# Shaping a minibinder against a PqqD family protein

The target was a bacterial PqqD family protein, or possibly one domain of it. Its binding site spanned a set of strands and the neighbouring helices.

Target sequence: MLMLSSTVSIKHEEENYMLFDNSNGNIYKINEVSHKILSLCDGENSNENIILSLTNEFDVAKADVKKDFNDLIKILLNKQYIYDNDN

The 87-residue starting binder: MSKRRRRYKGPEFENAYIPLEFLGLSPEVLEEIRKLVEEYKGLDVENLPPSERIKTLKVTDKDGEEWLLKVELIKGKIKVLGMEPAQ

This is the structural model for those sequences.
């Protein structure tokens, strides 16, 4: 299951969502959907559970969410901002 | 009843410079940072050692939460390098 790396922090302030890479000083502006996905990367949610949670909260077809989720997860895994703790 | 779902905009994840104003810092903290920048105005900050040029500040946001804000003094301004919960 996906987990947020201990080297990143997330801050939500009004309409601004931010991810901080505290290991190198890189900072990212993210939106509420990215923030929701990252908040569910806690080692307790399967990928399907995260996708279902998005479809329950947002007015969007499951197929579109699944594509967007997989695209974001690929980027975050490549940057090591999340990791998969499954053996 | 079916109006509980929120509008969907696909995930966004962009490397960005984050203005200090987006961090939700208390007005008192923003004024302290302004004074710090003014104190170093006119100094050749590039020749300062990292211990004088890179600072970690314990700050309070508008919600009363405490953070460790890491910043770099750059000629005439400040760059945010990171933001971690203080606890």
């Amino acid at each position: 299951m996906l987990m947020l790396s201990s080297t990143v922090s997330i801050k939500h302030e009004e309409e601004n969502y931010m991810l901080f890479d505290n290991s190198n000083g890189n900072i990212y502006k993210i939106n509420e959907v990215s923030h929701k996905i990252l908040s569910l990367c806690d080692g307790e949610n399967s990928n399907e559970n995260i996708i279902l949670s998005l479809t329950n909260e947002f007015d969007v077809a499951k197929a579109d969410v699944k594509k967007d989720f997989n695209d974001l997860i690929k980027i975050l895994l490549n940057k090591q901002y999340i990791y998969d703790n499954d053996n | 009843m079916s109006k509980r779902r929120r509008r969907y905009k696909g995930p966004e994840f962009e490397n960005a410079y984050i203005p200090l104003e987006f961090l939700g810092l208390s007005p008192e903290v923003l004024e302290e940072i302004r004074k710090l920048v003014e104190e170093y105005k006119g100094l050749d900050v590039e020749n300062l050692p990292p211990s004088e040029r890179i600072k970690t500040l314990k700050v309070t946001d508008k919600d009363g939460e405490e953070w460790l804000l890491k910043v770099e003094l750059i000629k005439g301004k400040i760059k945010v390098l990171g933001m971690e919960p203080a606890q």

Every structure and outcome here was a model's prediction, and none came from an experiment. Each candidate was built from, and compared with, the best design so far, called the parent sequence.

## 1. Y8S and L81A

The binder's loop residue Y8 rested against target V33, F58, V60 and V65 and hydrogen-bonded to D68. Binder L81 only grazed target D21, G25 and I27. With both shortened, the modelled interaction got far weaker, and no reliable pose emerged. Losing the aromatic ring was a plausible cause, though L81A could have contributed.

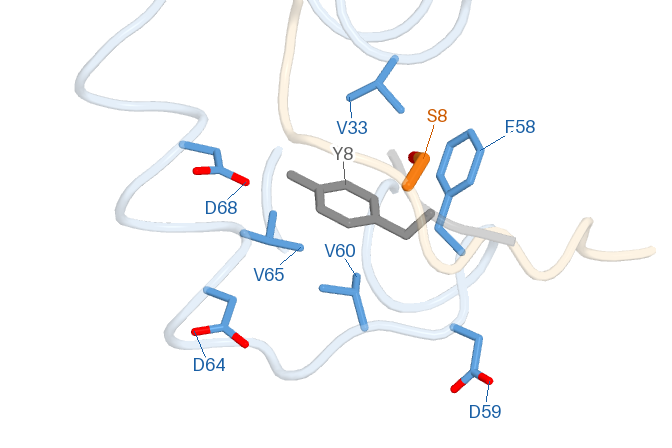
Y8S beside target V33, F58, V60, V65 and D68, with the old side chain gray, the new one orange and target residues blue. Throughout, dashed lines are the polar contacts of just the one model drawn; the discussion ignores those that don't recur across predictions.

## 2. G24K

Binder G24, in a loop, just brushed target E13. The predicted effect of lysine was strongly negative, leaving the binding pose uncertain. Despite the nearby acid, the loop may have needed the backbone freedom of glycine.

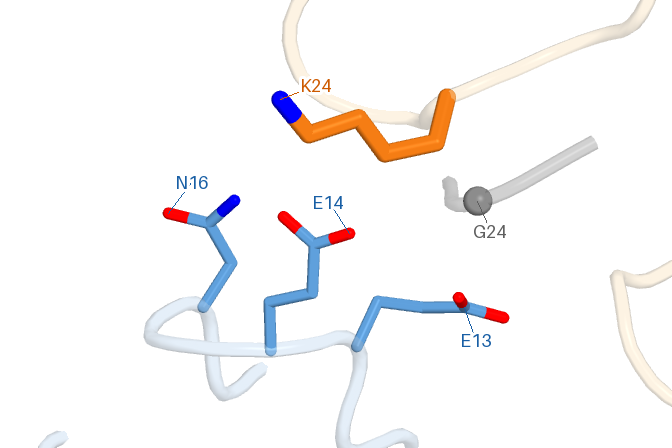
G24K near target E13, E14 and N16.

## 3. Y17D

The binder's loop residue Y17 had no lasting contact with the target. This candidate outperformed the parent sequence in silico, and the change was kept. Aspartate made no steady contact either, but binder I18 now reached target K29, suggesting an indirect effect on the loop.

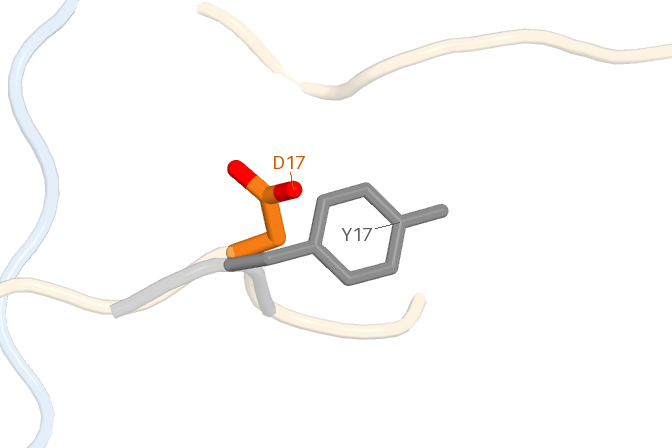
Y17D, with no target residue close enough to draw.

## 4. P11K

Binder P11 nestled among target V33, S34, D68 and L72. With lysine there, the modelled interaction got weaker. Contact with D68 and L72 survived, but V33 and S34 were lost. A compact, rigid ring probably fitted this spot better than a flexible chain.

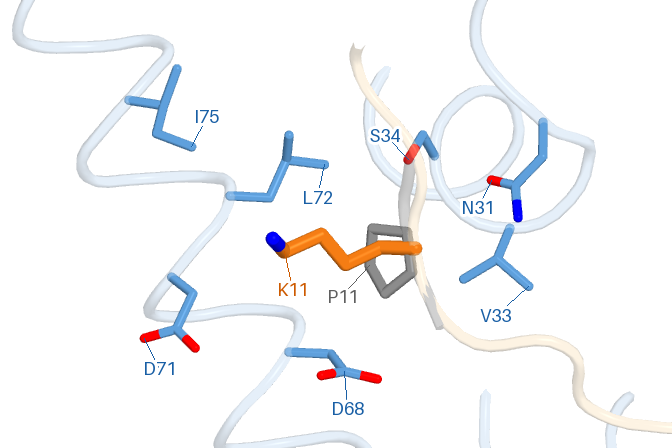
P11K among target V33, S34, D68 and L72.

## 5. R7H and G82L

Binder R7 skimmed target F58, while G82, on a strand, lightly met target F20, N22 and I27. The pair underperformed badly in silico, with no dependable pose. Leucine may have crowded the target's strands, but the two changes were not separated.

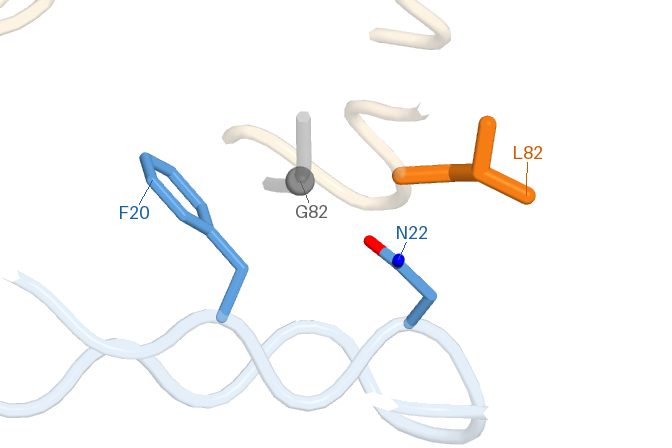
G82L beside target F20 and N22.

## 6. M83E

The binder's strand residue M83 lay against target K11 and F20, its backbone hydrogen-bonding to S9 and N22. The predicted effect was sharply negative, and the complex could not be placed with confidence. Glutamate's charge probably suited the aromatic F20 poorly, even with a lysine nearby.

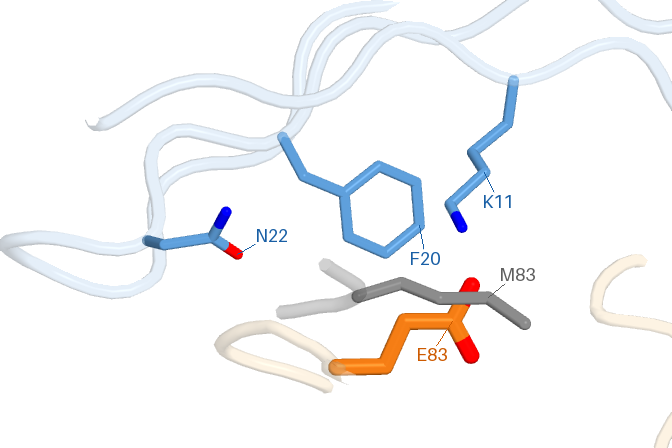
M83E beside target K11, F20 and N22.

## 7. K9A

Binder K9 sat in a loop, in glancing contact with target N31 and V33. The predicted effect was neutral, so the parent sequence stayed. Alanine kept the same faint contacts, suggesting that the long side chain added little.

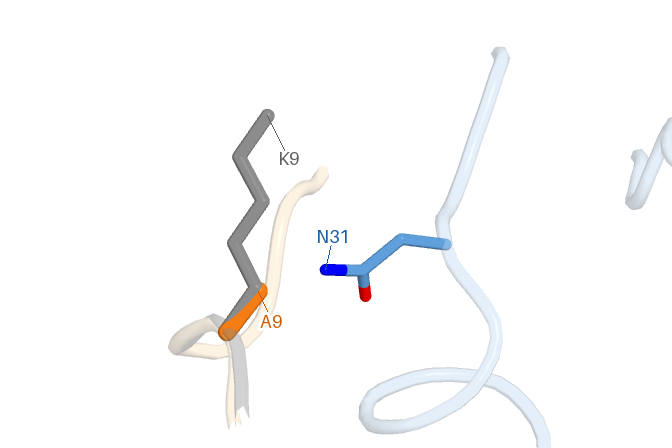
K9A near target N31.

## 8. E12K, I18P and F22E

Binder E12 hydrogen-bonded through its backbone to target N31 and S34. Binder I18 touched target M18, I27 and K29, and binder F22 touched target N16. The modelled interaction stayed about level, and nothing was adopted.

Binder K12 preserved the backbone bonds despite the reversed charge. P18 lost target K29, which formed a salt bridge with binder E22, while binder N15 lost its hydrogen bond to target I27. Gains and losses may have cancelled.

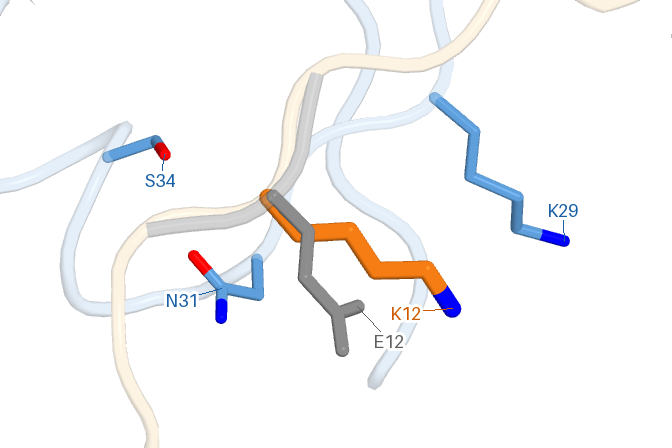
E12K beside target K29, N31 and S34.

## 9. A16S

Binder A16 paired backbone to backbone with target I27. Serine performed much like the parent sequence in silico and was not kept. The pairing persisted, and the added hydroxyl apparently found nothing useful to do.

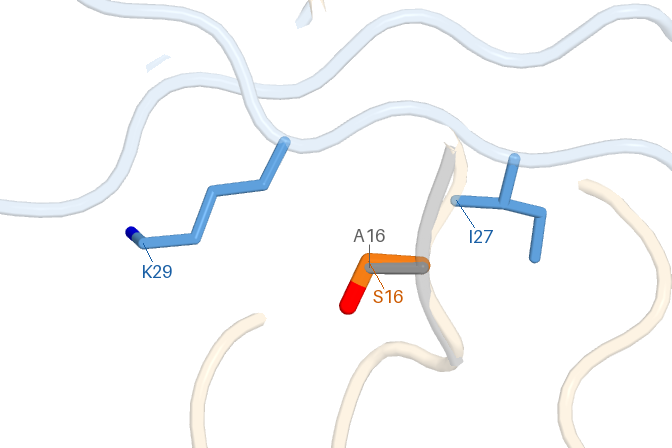
A16S beside target I27 and K29.

## 10. E14D

The binder's strand residue E14 made a backbone hydrogen bond with target K29. On shortening it, the modelled interaction got much weaker. The bond remained, so the contacts did not explain the drop. Aspartate's poor fit to strand geometry was one possibility.

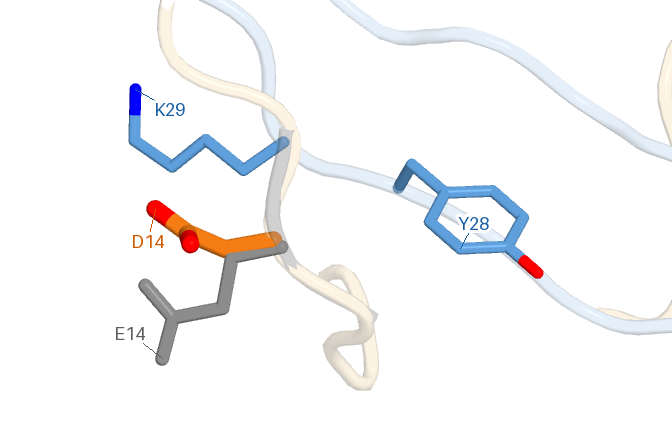
E14D beside target Y28 and K29.

## 11. R5K and G24R

Binder R5 hydrogen-bonded to the backbone of target T55 and lay along N56 through D59, while binder G24 brushed target E13. This candidate underperformed by a wide margin in silico.

Binder K5 kept arginine's contacts, and R24 even formed a salt bridge with target E14. However, binder I18 lost target K29, and binder F22 lost target N16. As with G24K, replacing glycine may have distorted the loop, though R5K could have shared the blame.

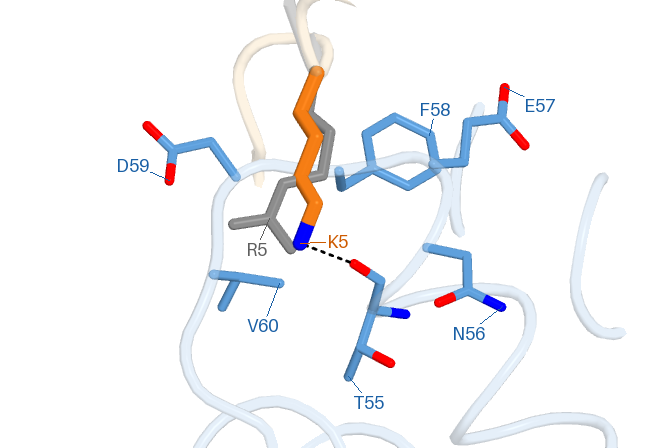
R5K along target T55, N56, E57, F58 and D59.

## 12. Y8I, L23Y and E84Q

Binder Y8 occupied the target's V33, F58, V60 and V65 patch. Binder L23 touched target F20 and bonded through its backbone to K11, while binder E84 grazed target S9 and N22. The predicted effect was heavily negative.

Binder Y23 kept leucine's contacts, and Q84 settled against target N22. But I8 shifted toward target I37 and L72, losing F58, V60, V65 and the hydrogen bond to D68. Binder R5 also let go of target T55, E57 and F58. Tyrosine had probably anchored this whole segment, although its change was not tested alone.

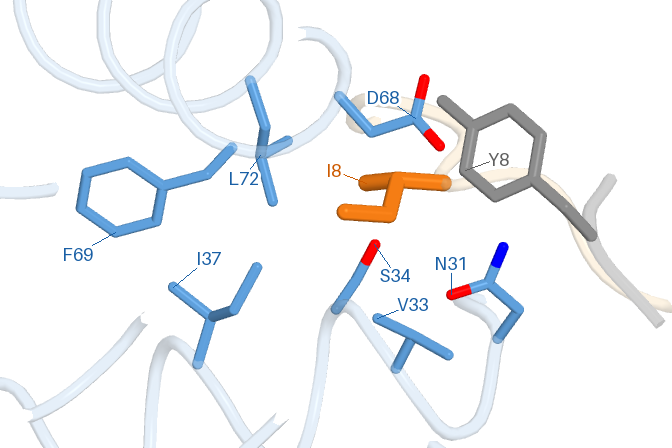
Y8I among target V33, I37, D68 and L72.

## 13. N15K, A16V and F22E

Binder N15 touched target Y28 and hydrogen-bonded to the backbone of I27, which also paired with binder A16. Binder F22 leaned on target N16. The modelled interaction got stronger, and all three changes went forward.

Binder K15 gave up the hydrogen bond but lay against target N26 and Y28. V16 kept the backbone pairing and added packing with target I27 and Y28, while E22 only skimmed target E13 and M18. Better coverage of the target's strand was a likely benefit, but no single change could be credited.

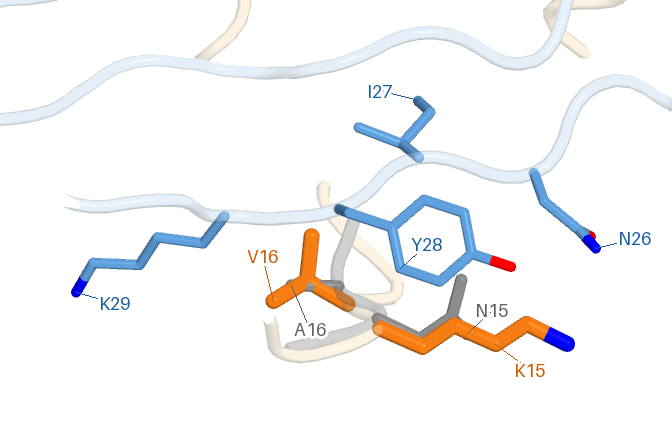
A16V and N15K along target N26, I27, Y28 and K29.

## 14. V80I

The binder's strand residue V80 now made only faint contact with target G25. The predicted effect of isoleucine was positive, giving a new parent sequence. I80 reached target I27, probably because its extra carbon closed a hydrophobic gap, although binder L23 lost contact with target M18.

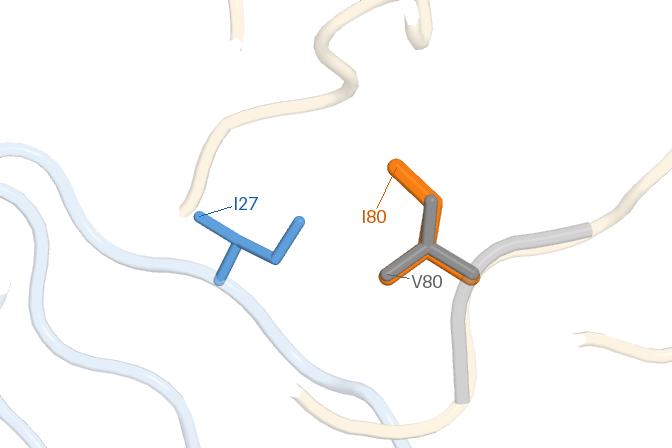
V80I beside target I27.

## 15. P11I, F13H and E84R

Binder P11 met target V33, S34, D68 and L72. Binder F13 sat among target Y28, I30, L72, I75, L76, K79 and Y81, and binder E84 touched target N22. Together, the changes made the modelled interaction far weaker.

Binder H13 retained only target I30, I11 lost S34, and R84 stayed on N22. Binder L81 also lost its backbone bond to target G25. The more polar histidine seemed ill suited to the hydrophobic pocket, though its effect was not isolated.

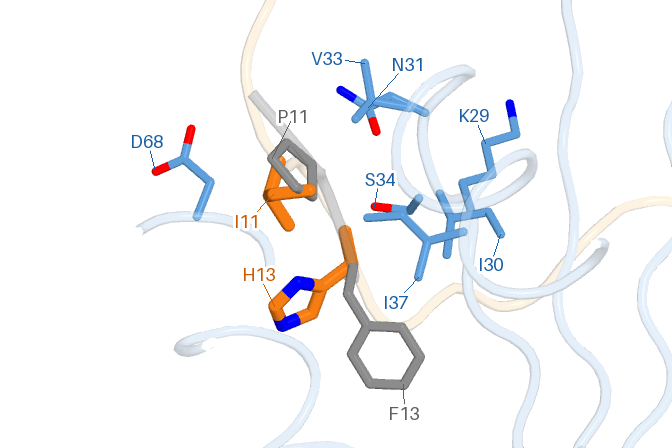
F13H and P11I near target I30, V33, S34 and D68.

## 16. L20V and V29S

Neither binder L20, in a loop, nor V29, in a helix, touched the target consistently. The candidate outperformed its parent in silico, and both changes were carried forward. The new residues also stayed off the interface, so contacts offered no explanation.

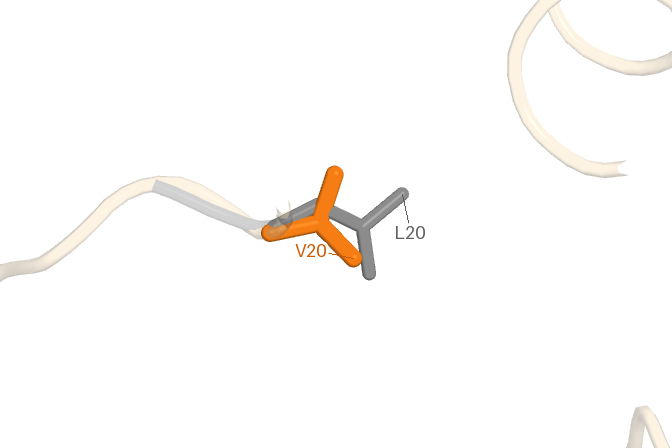
L20V, with no target residue within drawing range.

## 17. R6S, E14R and K15H

Binder R6 formed salt bridges with target E32 and E57 and backbone bonds with E57 and D59. Binder E14 paired with target K29, and binder K15 touched target N26 and Y28. The predicted effect was negligible, and the parent sequence stood.

Binder S6 lost the salt bridges but kept the backbone bonds. R14 stayed paired with target K29 despite their like charges, and H15 kept lysine's contacts. Backbone pairing seemed to matter more here than charge.

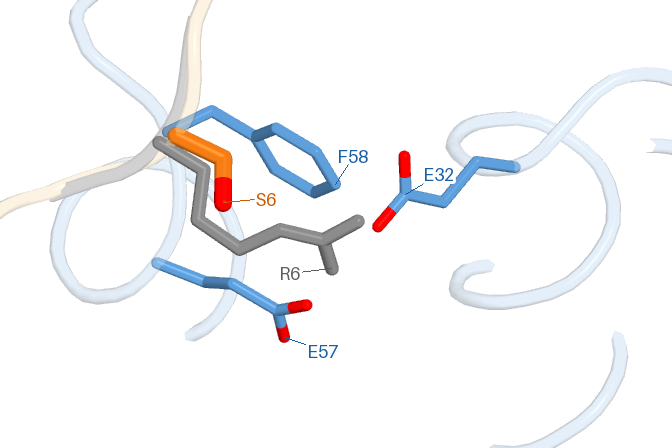
R6S near target E32, E57 and F58.

## 18. E14Q

Binder E14, backbone-bonded to target K29, became its uncharged counterpart. The modelled interaction was essentially unchanged, and glutamate was retained. Glutamine kept the bond. Alongside arginine and aspartate, it suggested that this position needed a long, strand-friendly side chain more than a negative charge.

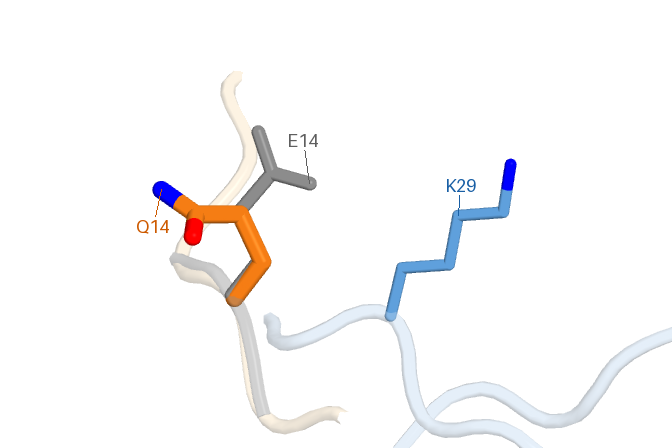
E14Q beside target K29.

## What the target wanted

Candidate 16 was the best overall, carrying N15K, A16V, Y17D, L20V, F22E, V29S and V80I. It far outperformed the starting binder in silico, with a confidently predicted interface.

Final sequence: MSKRRRRYKGPEFEKVDIPVEELGLSPESLEEIRKLVEEYKGLDVENLPPSERIKTLKVTDKDGEEWLLKVELIKGKIKILGMEPAQ

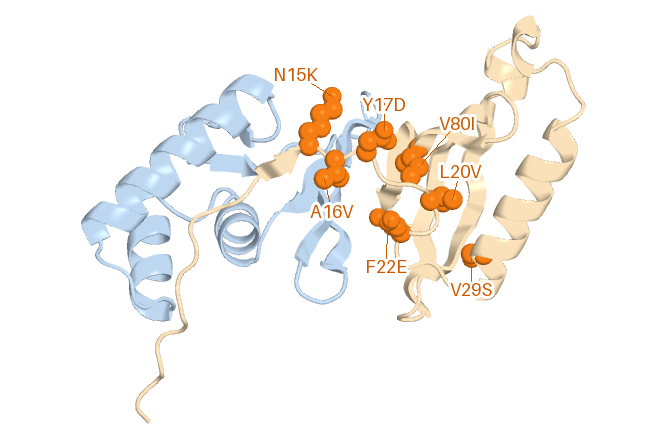
The final complex, with the target pale blue, the binder pale orange and side chains that differ from the start as orange spheres.

Against the target's helices, the predictions favored binder Y8 for its ring and its hydrogen bond to target D68, a compact P11, and a hydrophobic F13 in the pocket. Along the target's strands, they favored hydrophobic side chains: binder M83 on target F20, and binder I80 and probably V16 on target I27. The evidence for Y8, F13 and V16 came only from combined changes.

Backbone hydrogen bonds from binder positions 6, 12, 14 and 16 tied the interface together, and these positions tolerated some side-chain variety. The predictions argued against aspartate at binder position 14, glutamate at 83, long basic residues in place of G24 and, less certainly, bulk at G82. A new salt bridge alone was no guarantee of stronger predicted binding.